# Designing a nanobody against H/ACA ribonucleoprotein complex subunit 2

The target is the eukaryotic H/ACA ribonucleoprotein complex subunit 2. Its binding site spans helices, strands and loops, with hydrophobic side chains alongside exposed backbone groups.

Target sequence: MGTEIVVNPKAYPLPDAQLTITILDLIQQAANYKQLKKSANEATKTLNRGISEFVVMAADIESLEILLHLPLLAEDKNVPYVFVPSKQALGRACGVTRSVIACSVTSIEGS

Starting nanobody sequence: EVQLVESGGGVVQPGGSLRLSCAASGFTISTYIMYWYRQAAGIERELIASILRRGSTFYVDSVKGRFTISRDNSENTMYLQMNSLRAEDTGLYYCAALNANPGVTQADQKLYWGQGTLVTVSS

A model of the two together, with the target as the first chain:
Amino acid sequence: MGTEIVVNPKAYPLPDAQLTITILDLIQQAANYKQLKKSANEATKTLNRGISEFVVMAADIESLEILLHLPLLAEDKNVPYVFVPSKQALGRACGVTRSVIACSVTSIEGS
Amino acid sequence: EVQLVESGGGVVQPGGSLRLSCAASGFTISTYIMYWYRQAAGIERELIASILRRGSTFYVDSVKGRFTISRDNSENTMYLQMNSLRAEDTGLYYCAALNANPGVTQADQKLYWGQGTLVTVSS
Repeated sequence: MGTEIVVNPKAYPLPDAQLTITILDLIQQAANYKQLKKSANEATKTLNRGISEFVVMAADIESLEILLHLPLLAEDKNVPYVFVPSKQALGRACGVTRSVIACSVTSIEGS
Repeated sequence: EVQLVESGGGVVQPGGSLRLSCAASGFTISTYIMYWYRQAAGIERELIASILRRGSTFYVDSVKGRFTISRDNSENTMYLQMNSLRAEDTGLYYCAALNANPGVTQADQKLYWGQGTLVTVSS
């Protein structure tokens, strides 16, 4: 069986490697400013509260279905979102030692 | 078509200031995630500042407190105010834009780049 991770077509959009690096760099900046929520539940809350600026999800989870409400909610709220290929890389960008399956960059105040 | 044109680079003394501009066309600047990158000779491009759709701004530590990213939506232009410049700030400065908005296709979700503007800090 090995370590085969098949990209689920519902993990869309999934940017290329260069764009992924840029997205993870942004996440790290947001984490350093403490403007980042680091779970699917917290990301959902930020979208519902209208304070989410950008949502990032990991594509390599075993049950992607647990995240699929986030693209729909982000579309409803007109909030940008993307997937990245690795939950471990997303965790490192978030500044934690565990994997992160979803995160949300938050605004500090309304504009 | 999406285009980004940087201007404002030049030669300055250490401790000096410059203001870079990034004029955008083909999209409304407040609807994309906007970035400034810099590239010193022989080194990969470094993300130095970001401004998100609702105006949140982020900086890397090396420029924090010295550089300010901003935008003027009426002029569709992003700026980088660079103060207290140092020799290590020398490089080619690029603006970049990302469309990650809902409904964008994967083919259209890409990072758009300007041509760059050169900043040289030397005594």

All structures and binding outcomes here come from computational prediction, and none is measured. Residues are numbered sequentially along each chain, not by an antibody scheme. Each design makes one substitution in the incumbent, the best binder so far.

## 1. Q109W

Problem: After Q109W in CDR3, is the binder predicted to attach better?

Solution: No, it is predicted to attach less well. Tryptophan keeps glutamine's contact with target P13 and adds target L19, F54 and V82. However, binder A100 and S56 lose backbone hydrogen bonds to target Y81 and E53, respectively, suggesting that the large ring disturbs the surrounding fit.

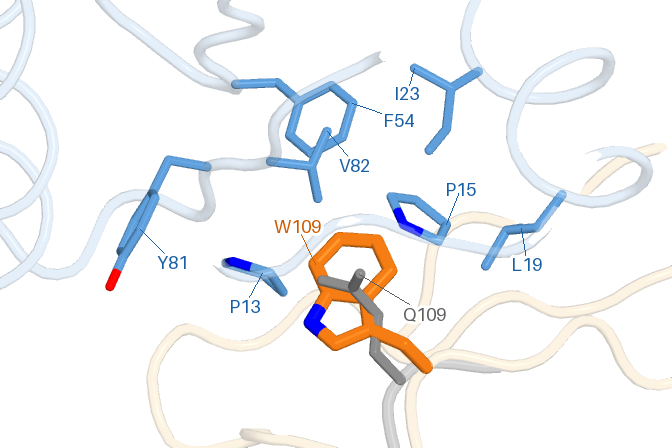
Q109W near target P13, L19, F54 and V82, with the old side chain gray, the new one orange and target residues blue. Dashes in these pictures mark polar contacts in a single prediction; some don't hold up in repeat predictions, and the text doesn't count them.

## 2. Y59W

Problem: Might the CDR2 variant Y59W bind more poorly?

Solution: Yes, poorer binding is expected. Both rings lie against target Y33, and the backbone hydrogen bond to it persists. Binder R54 loses a hydrogen bond to the target S52 backbone, but the local contacts do not explain the decline.

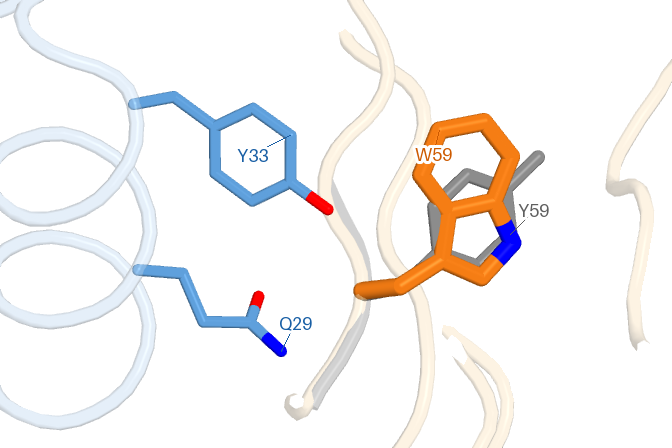
Y59W beside target Q29 and Y33.

## 3. F58Y

Problem: How would you characterise the effect of F58Y in CDR2?

Solution: Unfavourable: predicted binding suffers. Phenylalanine nestles among target L26, Q29, A30, Y33, Q35 and V105, whereas tyrosine loses the last two. Hydrogen bonds from binder Y37 and the S56 backbone also disappear. The added hydroxyl may fit this pocket poorly.

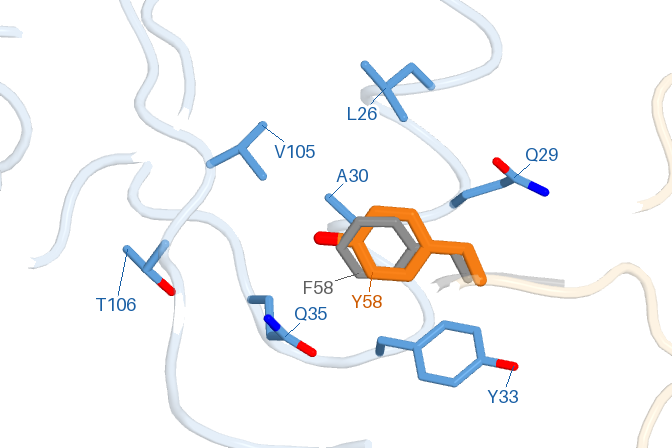
F58Y among target L26, Y33, Q35 and V105.

## 4. L111M

Problem: Any binding penalty from L111M in CDR3?

Solution: None is predicted, and no bonus either. Methionine, also hydrophobic, covers target L19 and T22 as leucine does. Binder Y35 and Y37 lose touch with target T22 at no evident cost, and the incumbent stays.

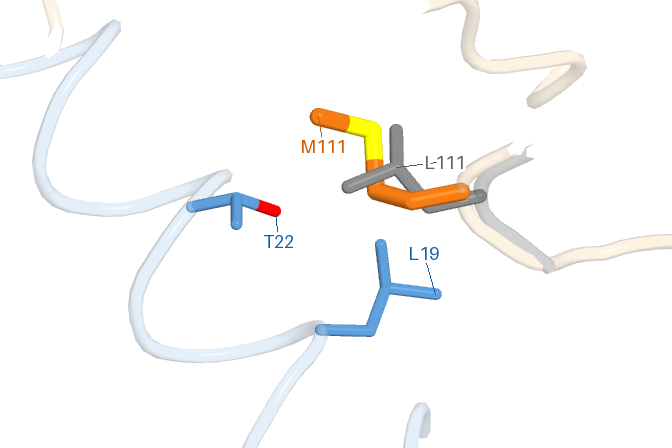
L111M beside target L19 and T22.

## 5. S56E

Problem: With S56E in CDR2, should the binder attach better?

Solution: No, it should attach about as before. Serine hydrogen-bonds to target E53, while glutamate brings a like charge near it. A new hydrogen bond to target Q35 and a salt bridge between binder R54 and target E53 may compensate. Serine stays.

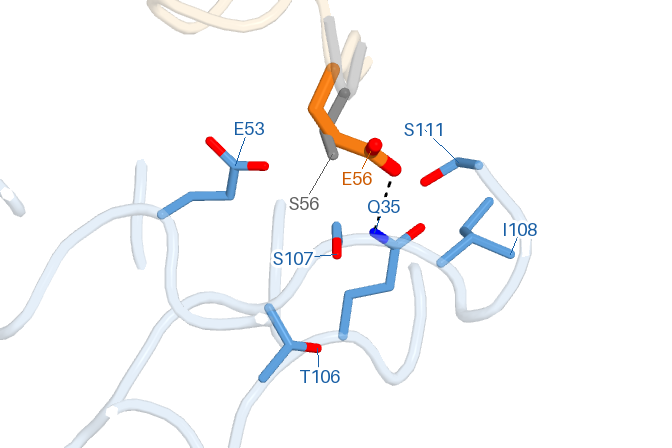
S56E near target Q35, E53 and S107.

## 6. L52F

Problem: Might L52F in CDR2 weaken binding?

Solution: No; this design is expected to bind better and becomes the incumbent. Phenylalanine retains leucine's contacts with target L26, E53 and V105 and also reaches target F54. Binder L47 takes over from binder F58 in touching target L26, and gains a backbone hydrogen bond to target Q29. Either the ring's reach or these adjustments may help in this background.

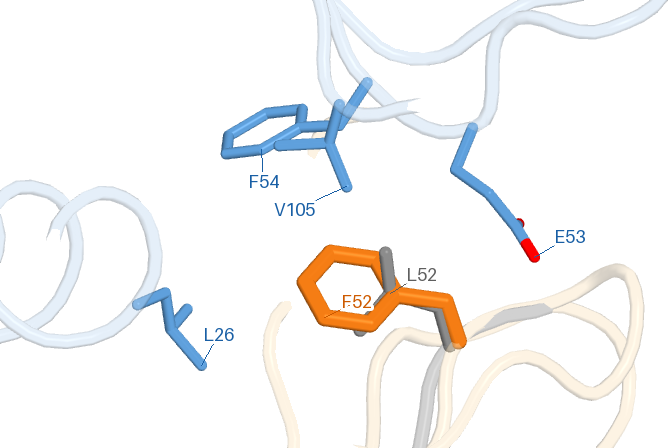
L52F among target L26, E53, F54 and V105.

## 7. F58Y

Problem: What is the effect of F58Y now that the binder carries F52?

Solution: Unfavourable: modelled binding suffers again. Tyrosine keeps all of phenylalanine's contacts and adds a hydrogen bond to the target T106 backbone, so the contacts alone do not explain it. Perhaps that bond fails to repay the cost of stripping water from the hydroxyl.

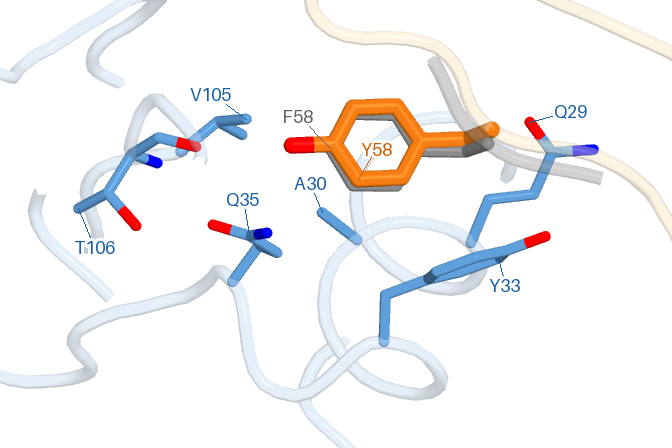
F58Y near target Y33, Q35, V105 and T106.

## 8. Q109K

Problem: Does Q109K in CDR3 carry a binding penalty?

Solution: None; it is a predicted bonus, and this design becomes the incumbent. Glutamine rests against target P13, whereas lysine hydrogen-bonds to the target Y81 backbone. Binder Q106 also trades a hydrogen bond with target Y12 for one with target A11. A slender chain ending in a donor plausibly suits this exposed backbone better than tryptophan's bulk.

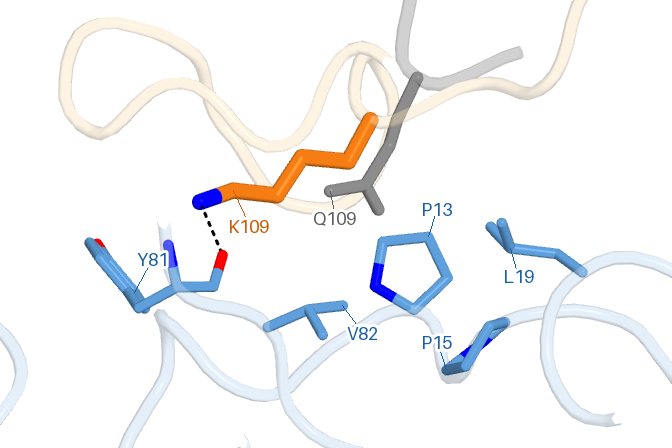
Q109K near target P13 and Y81.

## 9. P102V

Problem: Does the modelled binder attach better after P102V in CDR3?

Solution: No, it is predicted to attach less well. Proline touches target E75, N78, V79 and Y81, and valine loses V79 from that set. Proline's ring may also hold the loop in a useful shape.

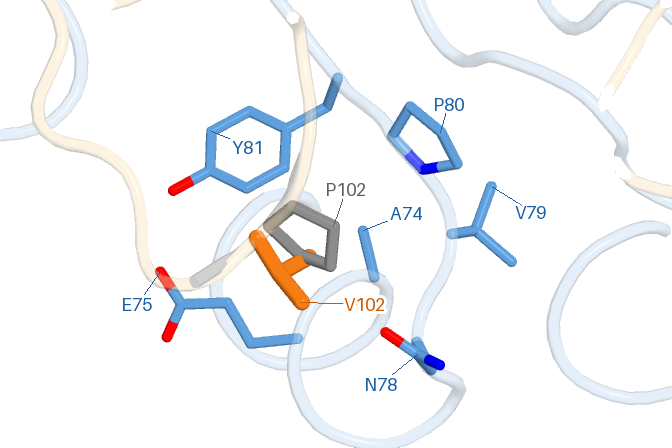
P102V beside target E75, N78, V79 and Y81.

## 10. Q106L

Problem: Would you expect the CDR3 variant Q106L to bind more poorly?

Solution: No; predicted binding is similar. Glutamine hydrogen-bonds to the backbone of target A11 and F83. Leucine cannot, but leans on target K10, A11, Y12 and F83, while binder G103 gains a backbone hydrogen bond to target E75. The exchange appears even, and glutamine stays.

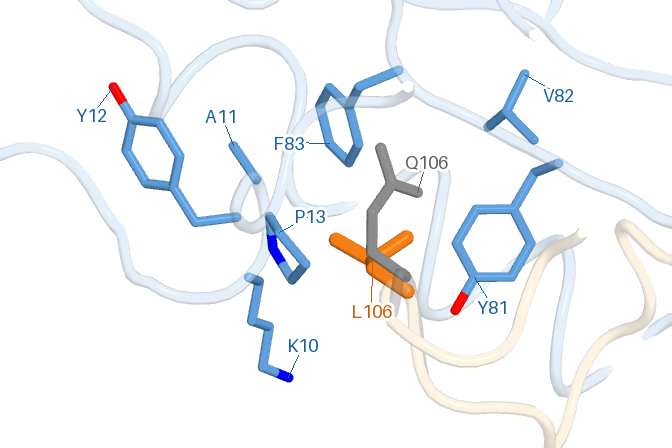
Q106L among target K10, A11, Y12 and F83.

## 11. A100W

Problem: How does A100W in CDR3 affect binding?

Solution: Very unfavourably: predicted binding suffers greatly. Alanine sits against target F54 and forms a backbone-to-backbone hydrogen bond with target Y81. The tryptophan variant cannot be placed reliably, so its contacts are unknown, though crowding is a reasonable inference.

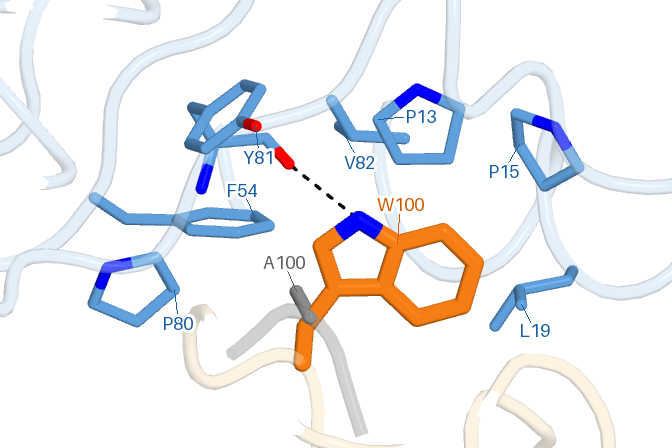
A100W with target F54, P80 and Y81.

## 12. Y59A

Problem: Any binding penalty from Y59A in CDR2?

Solution: None is computed, nor any bonus, so tyrosine stays. In the incumbent, this position hydrogen-bonds to target Y33 through its backbone, which alanine does too. The ring seems dispensable, although enlarging it is unfavourable in design 2.

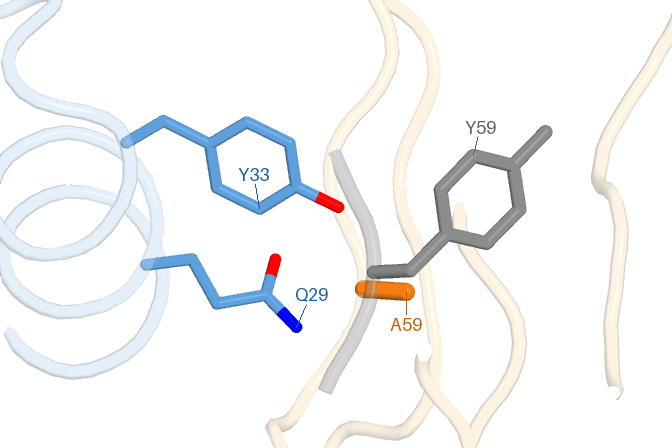
Y59A beside target Q29 and Y33.

## 13. L111V

Problem: Is attachment expected to improve with L111V in CDR3?

Solution: No, it is expected to stay about the same. Leucine spans target Q18, L19 and T22, of which the shorter valine reaches only L19. Together with the methionine result, this suggests tolerance for different hydrophobic shapes. Leucine stays.

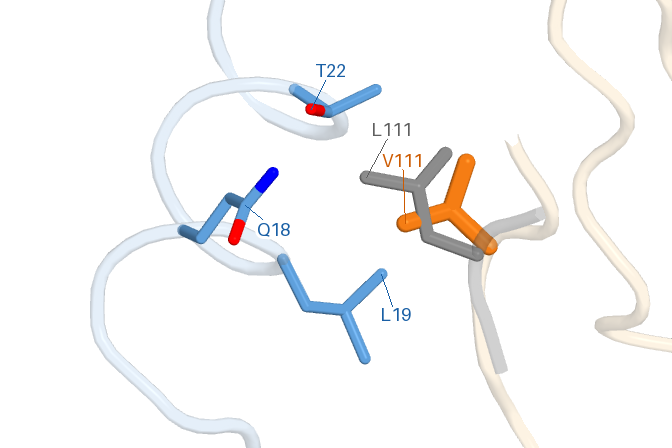
L111V beside target Q18, L19 and T22.

## 14. F52L

Problem: Might the CDR2 reversion F52L bind more poorly?

Solution: No; computed binding is similar. Leucine gives up target F54, but binder F58 regains target L26 and binder R53 regains a hydrogen bond to the target N78 backbone. Phenylalanine's earlier advantage may therefore depend on context, since the binder now carries K109. The incumbent keeps F52.

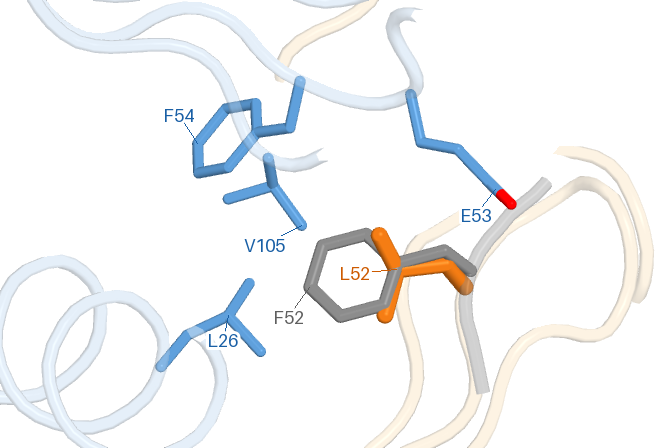
F52L among target L26, E53, F54 and V105.

## 15. A100V

Problem: How would you characterise the effect of A100V in CDR3?

Solution: Strongly unfavourable: predicted binding falls sharply. Valine still touches target F54, but the backbone hydrogen bond with target Y81 is gone, and binder P102 loses its contact with that residue too. As with tryptophan, extra bulk probably keeps the loop from lying close to the target strand.

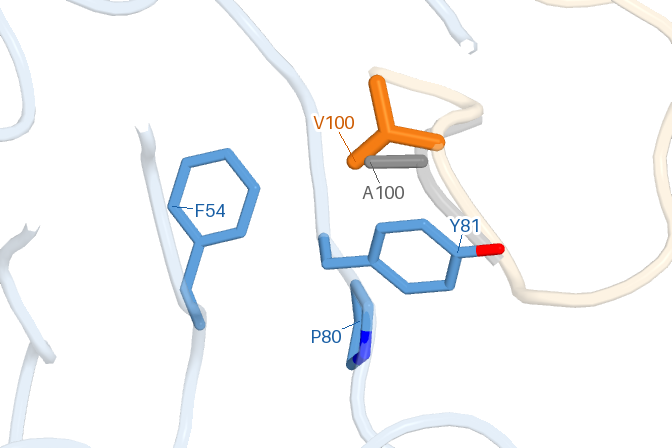
A100V beside target F54, P80 and Y81.

## 16. A107G

Problem: Is there a binding penalty for A107G in CDR3?

Solution: Neither a penalty nor a bonus is predicted. Alanine's methyl group meets target P13, while glycine only grazes target Y12 and P13. That small contact appears to matter little, and the incumbent is unchanged.

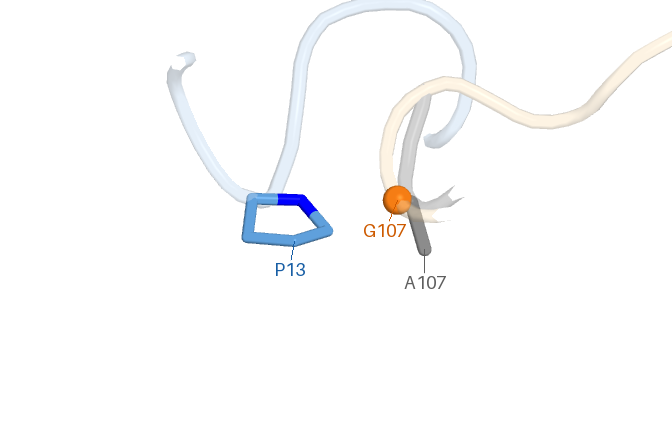
A107G beside target P13.

## 17. Y35L

Problem: After Y35L in CDR1, should the binder attach better?

Solution: Yes, it is predicted to attach better, and the substitution is kept. Tyrosine contacts target T22 and L26, leucine only the latter. No new contact explains the gain, though a compact nonpolar side chain may sit more comfortably against this helix.

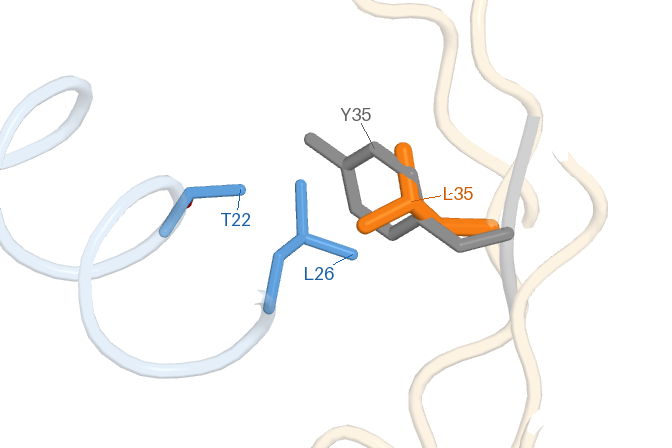
Y35L beside target T22 and L26.

## The resulting binder

The best design overall is design 17, which combines Y35L, L52F and Q109K. It is predicted to bind far better than the starting nanobody, and its interface is modelled with confidence.

Final sequence: EVQLVESGGGVVQPGGSLRLSCAASGFTISTYIMLWYRQAAGIERELIASIFRRGSTFYVDSVKGRFTISRDNSENTMYLQMNSLRAEDTGLYYCAALNANPGVTQADKKLYWGQGTLVTVSS

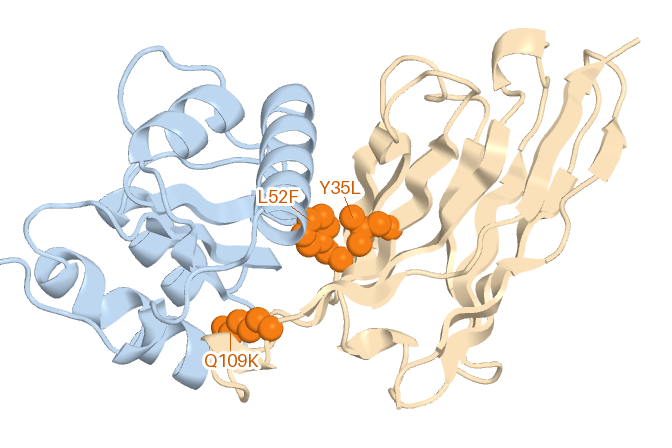
The final complex, with the target pale blue, the binder pale orange and the side chains that differ from the start as orange spheres.

## What this target wants

Around target Y81, the predictions favour a closely fitting CDR3: small alanine at binder position 100 for backbone pairing, proline at 102, and lysine at 109 to donate a hydrogen bond.

Across the surface formed by target L26, Y33, F54 and V105, they favour nonpolar binder side chains: leucine at 35, phenylalanine at 58, and phenylalanine at 52, where leucine does about as well once K109 is present. Binder R53, R54 and S56 add hydrogen bonds to target E53. Binder positions 106, 107 and 111 tolerate the substitutions tried.

Above all, the predictions advise against enlarging binder A100. They also disfavour tryptophan at 59 or 109, tyrosine at 58 and valine at 102. Extra contacts alone do not ensure better predicted binding, so check each substitution for what it displaces as well as what it adds.